A tryptophan stands exposed on a strand of this target and is the most distinctive feature of the site. Around it the surface is strongly acidic, with a few arginines, some asparagines and a greasy patch of valines and leucines. The target is a calcium-binding protein from an unclassified *Okeania*, and the sequence may be only one domain of it. The binder is an 80-residue helical miniprotein.

Target sequence: MIGTGNAVGNFNASTDQTGVENWEESSEDEEIIGTNQNDTLIGNEGNDQITGRQGNDLLIGVNPDSNTPGRGEVDDIWGNRGTDIFVLGDEDVVYYDDGQTNTTGAEDLAVIYDFEPNRDRIQLHGNADDYQLQLSENQQHTQIFSIANQNQPELIALVQNHTELVLNSDQFNFV
Starting binder: DEEEKFREEFLKLAKENKEEAKKEFKKYIKDFLEKYKDKLDEDEKEMNKQLLQSPEDMHWPERAARPLILLRRKEKELDQ

Co-folded model of the target and the binder:
Amino acid sequence: MIGTGNAVGNFNASTDQTGVENWEESSEDEEIIGTNQNDTLIGNEGNDQITGRQGNDLLIGVNPDSNTPGRGEVDDIWGNRGTDIFVLGDEDVVYYDDGQTNTTGAEDLAVIYDFEPNRDRIQLHGNADDYQLQLSENQQHTQIFSIANQNQPELIALVQNHTELVLNSDQFNFV
Amino acid sequence: DEEEKFREEFLKLAKENKEEAKKEFKKYIKDFLEKYKDKLDEDEKEMNKQLLQSPEDMHWPERAARPLILLRRKEKELDQ
């Protein structure tokens, strides 16, 4: 077993490539459900719903081996209970960042529905100075923008029901 | 097919009348929670309650359509 976790009911990504029609592409949004153990959940390509359940989970909505992880994707991510890590970047790249302001009619972001600031962490590439936090229009949620190498912020994530996140805190793990 | 048709109808409603689309979204989730409360665990119930608070921004309709589609898939599973 590779360390992809012990997810029960995990749907395989449609890496079966051939035979998938365009309409099946829109219906290939995956639902990936973890176990009550410490899981590593990888949504890969597509707009995915990821549910960690119990345990300390590593939640990755994208294909981390892609040259452009998360481009054109909207992933819905729940950690549920436990100490979870929401992975929005790695040592090489920012996820959900297409270098443009959401240009081709597709959104690319992670929506984190149940972040627990006292237990969970958000992993980001680089440094806190590469990001900006902003409240949503209704002032109930936090938007995470990447501002590295750009004058224009690029939205990469939305953290629901949190208005007091702090980039230089234990809530964020920079790599 | 059926999911794409549902997506198109929801997005059309949201474009024509965003407030009505919000009401339909919330109603669907509330009805789902009530109908299946004895078949859902606490995490599933909480996830659906959190959808009711989903942010309303320019991308909300596209974001809202997907959870509804996934709930429709879940309904088929729970009804069997």

The tryptophan is W78. On the target, D29, E30, E31, D48, D75, D76, E107 and D114 supply the negative charge, R53 and R81 the positive, and V74, L109, V111 and L158 the grease. Structures and outcomes alike are computed from modelled interfaces, not measured at the bench. The starting design is the first current lead, and modelling does not place it reliably on the target, so its contacts are unknown.

## E4→S with D43→Y

Under E4→S (helix 1) and D43→Y (helix 3), the affinity of this binder is predicted to move downward. The starting design stays the current lead. Neither version docks dependably, so no contact explains the result. Both mutations remove an acid, which may weaken attraction to the target's arginines.

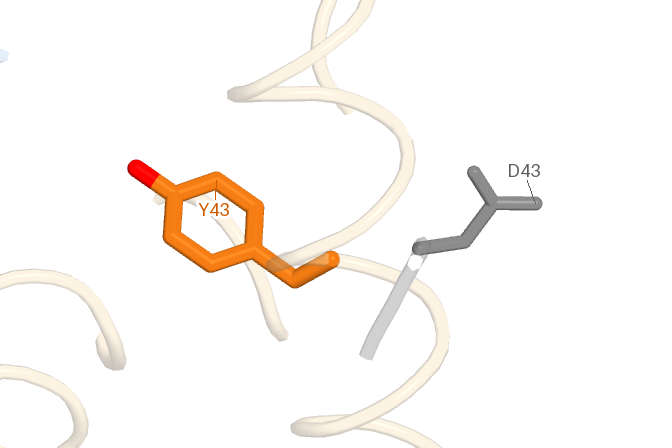
D43→Y on the binder, with the old side chain gray and the new one orange; target residues would be blue, but none is close enough to be drawn. Each close-up shows one of several predicted models, with close polar atoms joined by dashes; the discussion ignores those that don't recur across predictions.

## D43→H

Carrying D43→H alone, the binder is predicted to bind worse than the current lead, which is kept. Position 43 has no reliable contact before or after. Histidine gives up aspartate's full negative charge, a plausible handicap near R53 and R81 on the target.

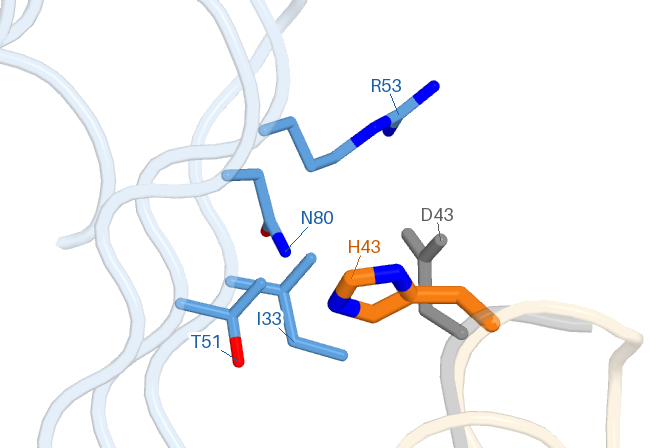
D43→H on the binder, with target residues I33, T51, R53 and N80.

## E4→A with E56→G

Following E4→A (helix 1) and E56→G (a loop), the binder–target complex shows impaired binding in the prediction, and the lead does not change. Again there are no trustworthy contacts to compare. Glycine may make the loop more flexible, but the pair cannot be separated.

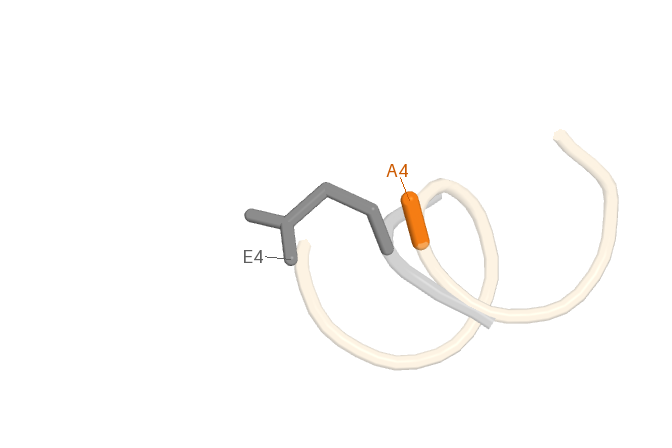
E4→A on the binder, with no target residue close enough to be drawn.

## D43→E, Q50→R and R63→E

Once the D43→E, Q50→R and R63→E variant is adopted, the binder is expected to bind the target more loosely. The starting design remains the lead. The first two positions are in helix 3 and the third is in helix 4, none with a dependable contact in either version. D43→E keeps its charge, so charge loss there cannot be the reason; R63→E turns a positive residue negative, which probably suits an acidic surface poorly.

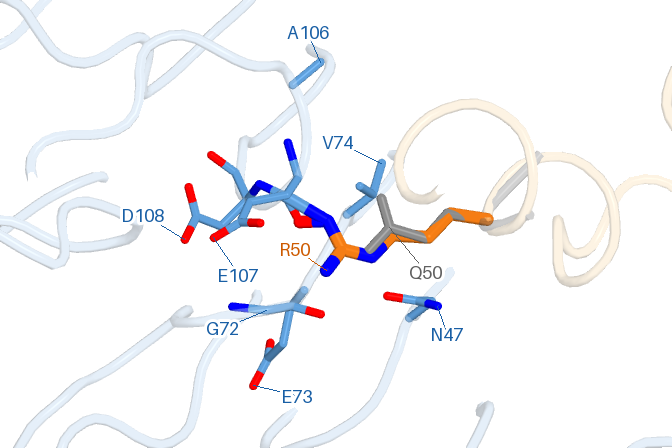
Q50→R on the binder, with target residues N47, G72, E73, V74, A106, E107 and D108.

## D41→W, L70→Q and R73→Y

Following D41→W (a loop), L70→Q and R73→Y (both helix 4), binding to the target is predicted to be reduced, and the lead stands. The model settles on no firm placement, so the contacts are silent. The trio trades away one acid, one greasy residue and one base; any of these losses could matter.

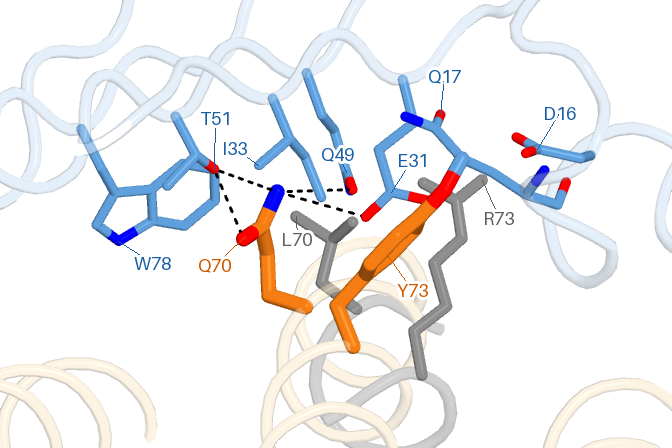
R73→Y and L70→Q on the binder, with target residues D16, Q17, E31, I33, Q49, T51 and W78.

## Q50→L, Q53→E and H59→G

Under Q50→L, Q53→E (both helix 3) and H59→G (helix 4), the predicted affinity of this binder does not move appreciably. The starting design is still the lead. This variant does dock with confidence: L50 rests against the target's Y113 and D114 while its backbone hydrogen bonds to Q160, E53 hydrogen bonds to N161, and the backbone of G59 hydrogen bonds to E107. With no reliable earlier contacts for comparison, why these bring no predicted gain is unclear.

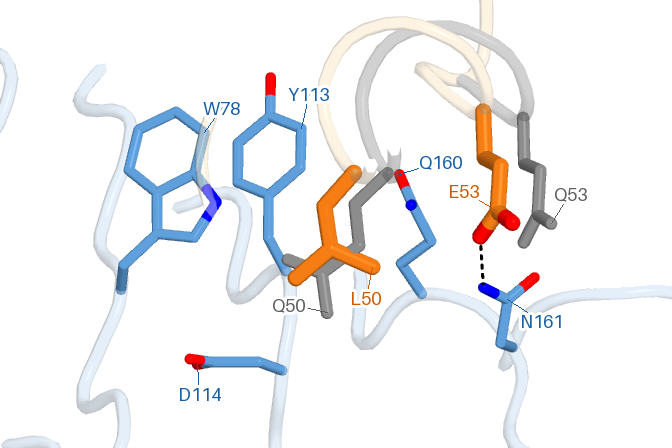
Q50→L and Q53→E on the binder, with target residues W78, Y113, D114, Q160 and N161.

## M47→D

Carrying M47→D, in helix 3, the binder is predicted to bind worse than the current lead, which is retained. No contact is reliable on either side of the change. The mutation swaps a greasy side chain for a charged one, and another acid probably sits uneasily beside so acidic a target.

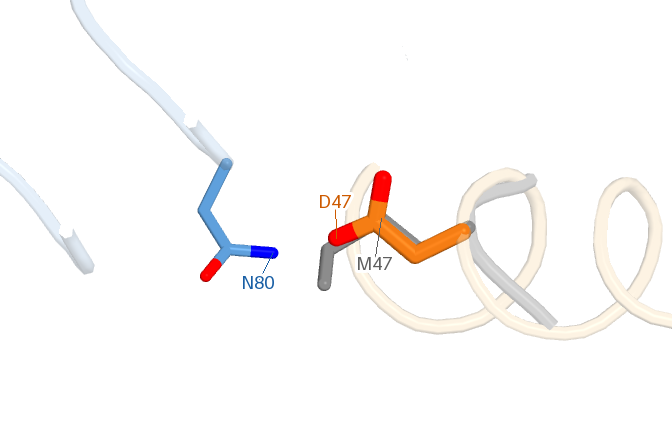
M47→D on the binder, with target residue N80.

## D41→I, E44→Q and Q50→N

Following D41→I (loop), E44→Q and Q50→N (both helix 3), the modelled complex shows impaired binding. The starting design stays in place as the lead. None of the three positions has a dependable contact before or after. Two acids disappear together, which may cost attraction to the target's arginines, but the trio does not reveal which change matters.

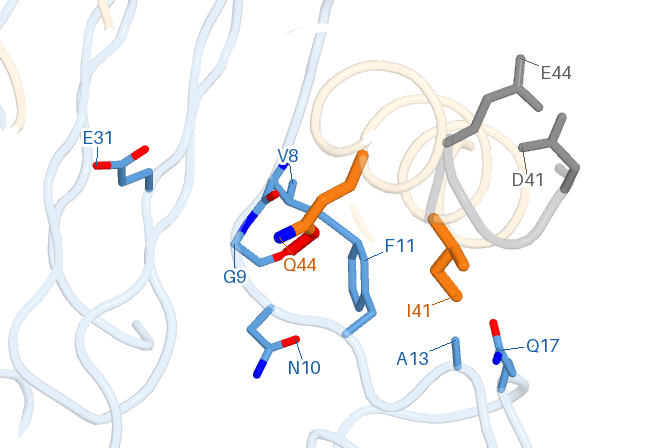
D41→I and E44→Q on the binder, with target residues V8, G9, N10, F11, A13, Q17 and E31.

## D41→L, E44→I and D57→S

Once the D41→L, E44→I and D57→S variant is adopted, the binder is predicted to hold the target more loosely, so the lead is unchanged. Positions 41 and 57 are in loops and 44 is in helix 3; no contact can be trusted in either version. Three acids are lost at once, and weaker attraction to R53 and R81 is again a possible reason.

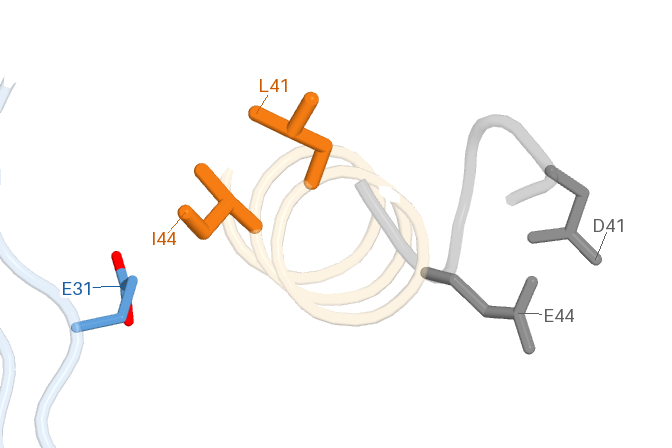
D41→L and E44→I on the binder, with target residue E31.

## R63→K

Following R63→K, in helix 4, binding to the target is predicted to be reduced. The starting design remains the lead. Modelling gives no firm contacts for either residue. Since the positive charge survives, charge alone cannot explain the loss; arginine's broader head group, able to form more hydrogen bonds, may be what counts.

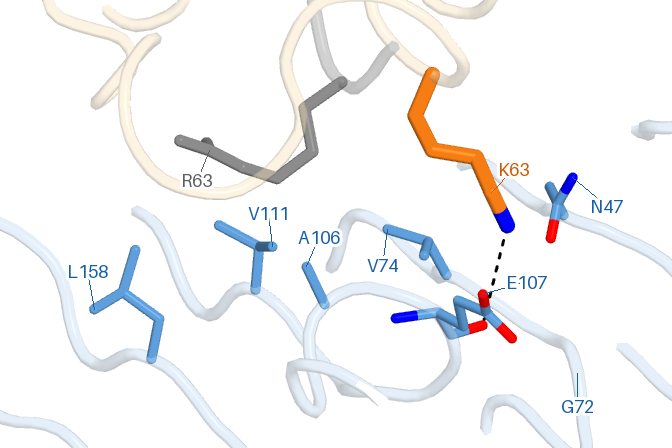
R63→K on the binder, with target residues N47, G72, V74, A106, E107, V111 and L158.

## Q53→E with L70→F

Under Q53→E (helix 3) and L70→F (helix 4), the affinity of this binder is predicted to move upward, and this design becomes the current lead. Both residues go from no reliable contact to a defined one: E53 hydrogen bonds to the target's N161, and F70 lies against E30, E31 and Q49. The larger phenylalanine probably covers more of the target's surface than leucine could, though the pair is not separated.

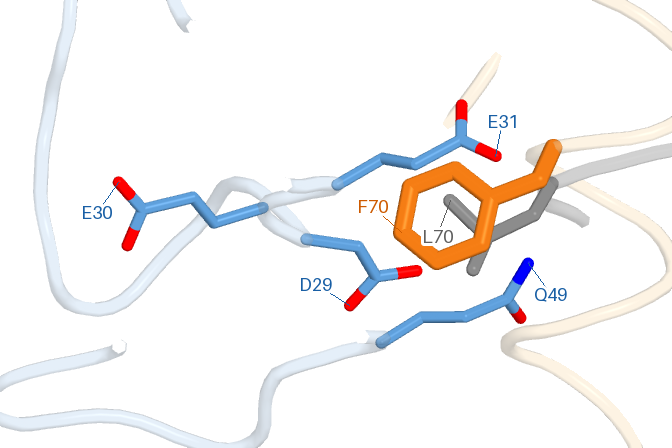
L70→F on the binder, with target residues D29, E30, E31 and Q49.

## M58→P with E77→M

Carrying M58→P (a loop) and E77→M (helix 4), the binder is predicted to bind better than the previous lead, and it takes over. M58 rests against the target's L155, a contact that P58 gives up; position 77 has no steady contact either way. Elsewhere, the binder's D43 gains a salt bridge with R53, and D57 settles against L158. Those gains may outweigh the lost one, but neither mutation can be given the credit.

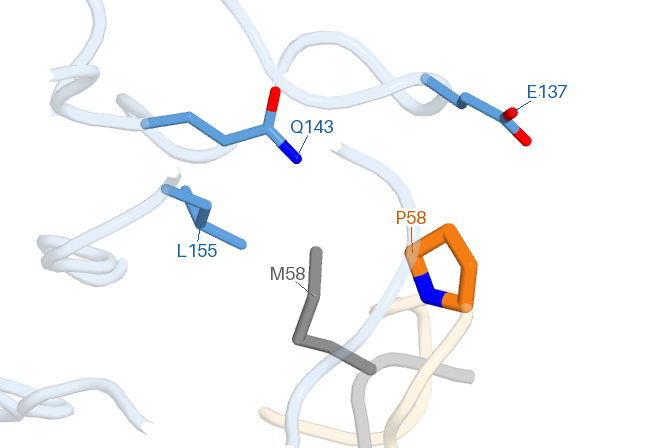
M58→P on the binder, with target residues E137, Q143 and L155.

## Q50→N, H59→T and D79→N

Following Q50→N (helix 3), H59→T and D79→N (both helix 4), the complex shows improved binding in the prediction, and this design becomes the current lead. N50 keeps Q50's hydrogen bond to W78 and its backbone hydrogen bond to Q160, and adds contact with the faces of W78 and Y113. At position 59, histidine touches T104, G105 and A106, whereas threonine touches V74, E107 and L109. Position 79 has no steady contact in either version. The closer fit around W78 may help, but the three mutations arrive together.

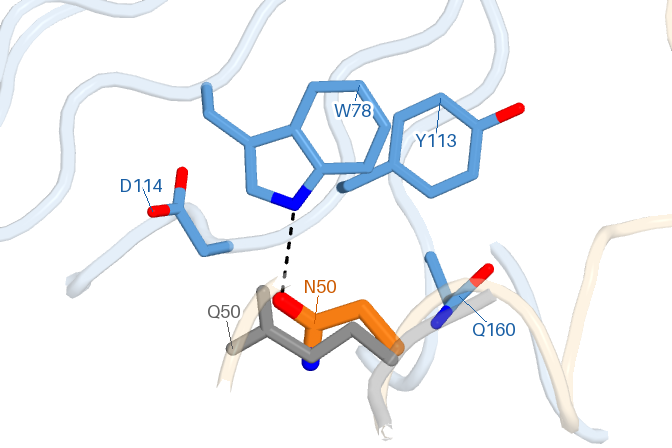
Q50→N on the binder, with target residues W78, Y113, D114 and Q160.

## L51→S with R66→E

Once the L51→S and R66→E variant is adopted, the binder is expected to bind the target far more loosely, and the lead stays as it was. In the lead, L51 (helix 3) lies against W78 and Y113. R66 (helix 4) touches D29 and N47, hydrogen bonds to the backbone of V74 and forms a salt bridge with D76. The variant no longer docks reliably. Placing a glutamate among the target's acids probably causes repulsion, while serine offers W78 much less grease; their shares are unknown.

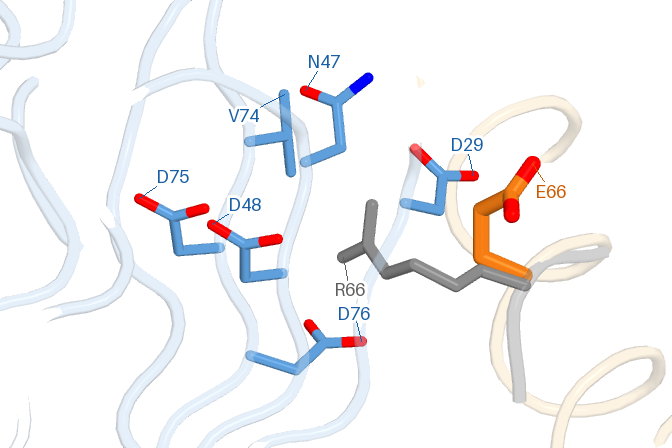
R66→E on the binder, laid onto the earlier design, with target residues D29, N47, D48, V74, D75 and D76.

## P67→A

Following P67→A, in helix 4, binding to the target is predicted to be enhanced, and this design becomes the current lead. The direct change is small: P67 has marginal contact with Q49 and D76, and A67 with Q49 only. Nearby, the binder's R63 now reaches D76. Alanine suits a helix better than proline, so a steadier helix is a likely reason.

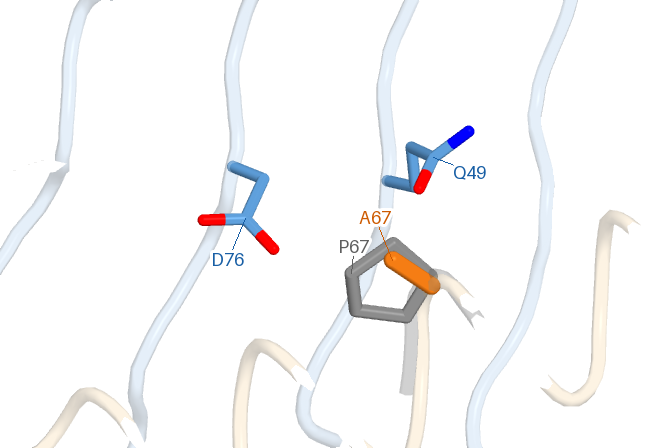
P67→A on the binder, with target residues Q49 and D76.

## M47→T with T59→W

Under M47→T (helix 3) and T59→W (helix 4), the affinity of this binder is predicted to move downward, so the lead is kept. M47 rests against T51 and W78; T47 keeps only W78 and adds a hydrogen bond to N80. T59 touches V74, while W59 also reaches A106 and L109 and hydrogen bonds to the backbone of G105. E53, S54 and R63 on the binder gain polar contacts too. The contacts therefore do not explain the loss, though the smaller, more polar threonine may serve W78 less well.

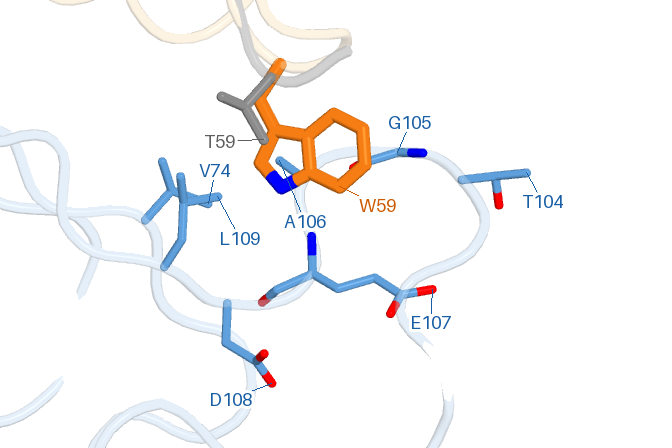
T59→W on the binder, with target residues V74, T104, G105, A106, E107, D108 and L109.

## P58→R with R66→P

Carrying P58→R (loop) and R66→P (helix 4), the binder is predicted to bind far worse than the current lead, which remains in place. R58 gains a salt bridge with E107, where P58 has no steady contact. But P66 keeps only the contact with D29, losing N47, the hydrogen bond to V74's backbone and the salt bridge with D76; D57 also leaves L158. Losing arginine's charge and hydrogen bonding probably outweighs the new bridge, and proline may disturb the helix as well.

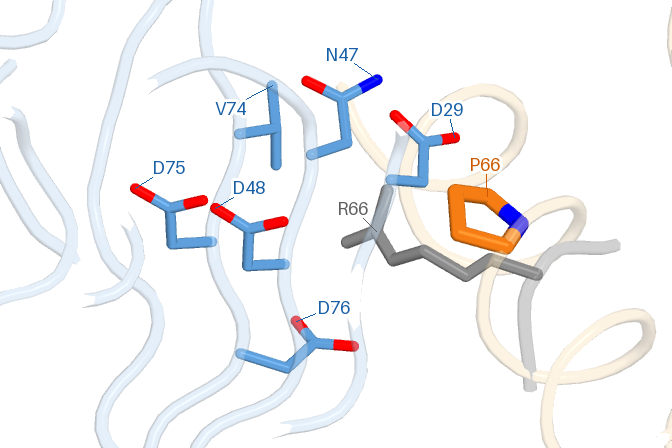
R66→P on the binder, with target residues D29, N47, D48, V74, D75 and D76.

## What this target wants from a binder

The overall best is the lead set by P67→A, predicted to be far better than the starting design.

Final binder: DEEEKFREEFLKLAKENKEEAKKEFKKYIKDFLEKYKDKLDEDEKEMNKNLLESPEDPTWPERAARALIFLRRKEKMLNQ

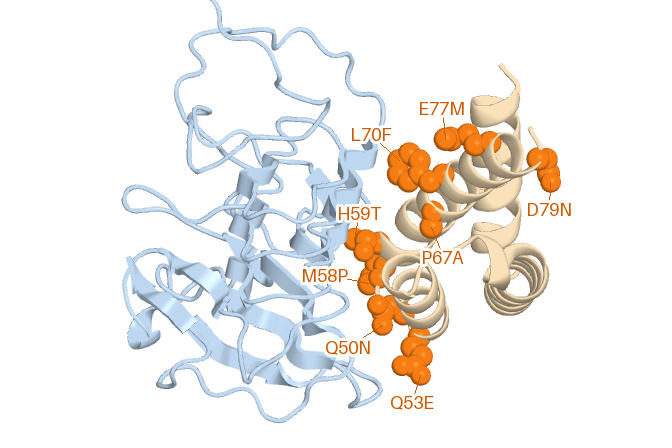
The whole final complex, with the target pale blue, the binder pale orange and the side chains that differ from the start shown as orange spheres.

The predictions favor a binder that answers the target's acids with arginine and its tryptophan with grease. R66 is the clearest anchor, bridging D76 and bonding to V74's backbone. Both variants that replace it are predicted to be far worse, though each carries a second mutation. R63 works alongside, touching V74, D76 and V111 and hydrogen bonding to Y113. Lysine alone is predicted to weaken binding there, so keep arginine.

Around W78, helix 3 wants M47 and L51 to stay greasy. Aspartate at 47 is unfavorable by itself; threonine at 47 and serine at 51 appear only in losing pairs. N50 fits well against W78 and Y113, but its benefit is not isolated, and an earlier trio containing it loses.

At the acidic strand edge, F70 covers D29, E30, E31 and Q49. An aromatic looks favorable there, with the caveat that it arrives with Q53→E. That glutamate hydrogen bonds to N161, yet also appears in a variant with no predicted gain.

Binder acids belong where the target is positive: D41 pairs with R53, and D43 with R81. Replacing D43 with histidine alone is predicted to hurt, while the losses at D41 always come in company. D57 is a compromise, resting against L158 but close to the like-charged E107.

In helix 4, alanine at 67 is favored over proline, the one gain here that belongs to a single mutation. T59 is a modest contact with V74, and a bulky tryptophan there has no predicted benefit in the one pair that tries it. Above all, avoid new acids facing D29, D75 and D76, and do not trade R66 for a new salt bridge elsewhere.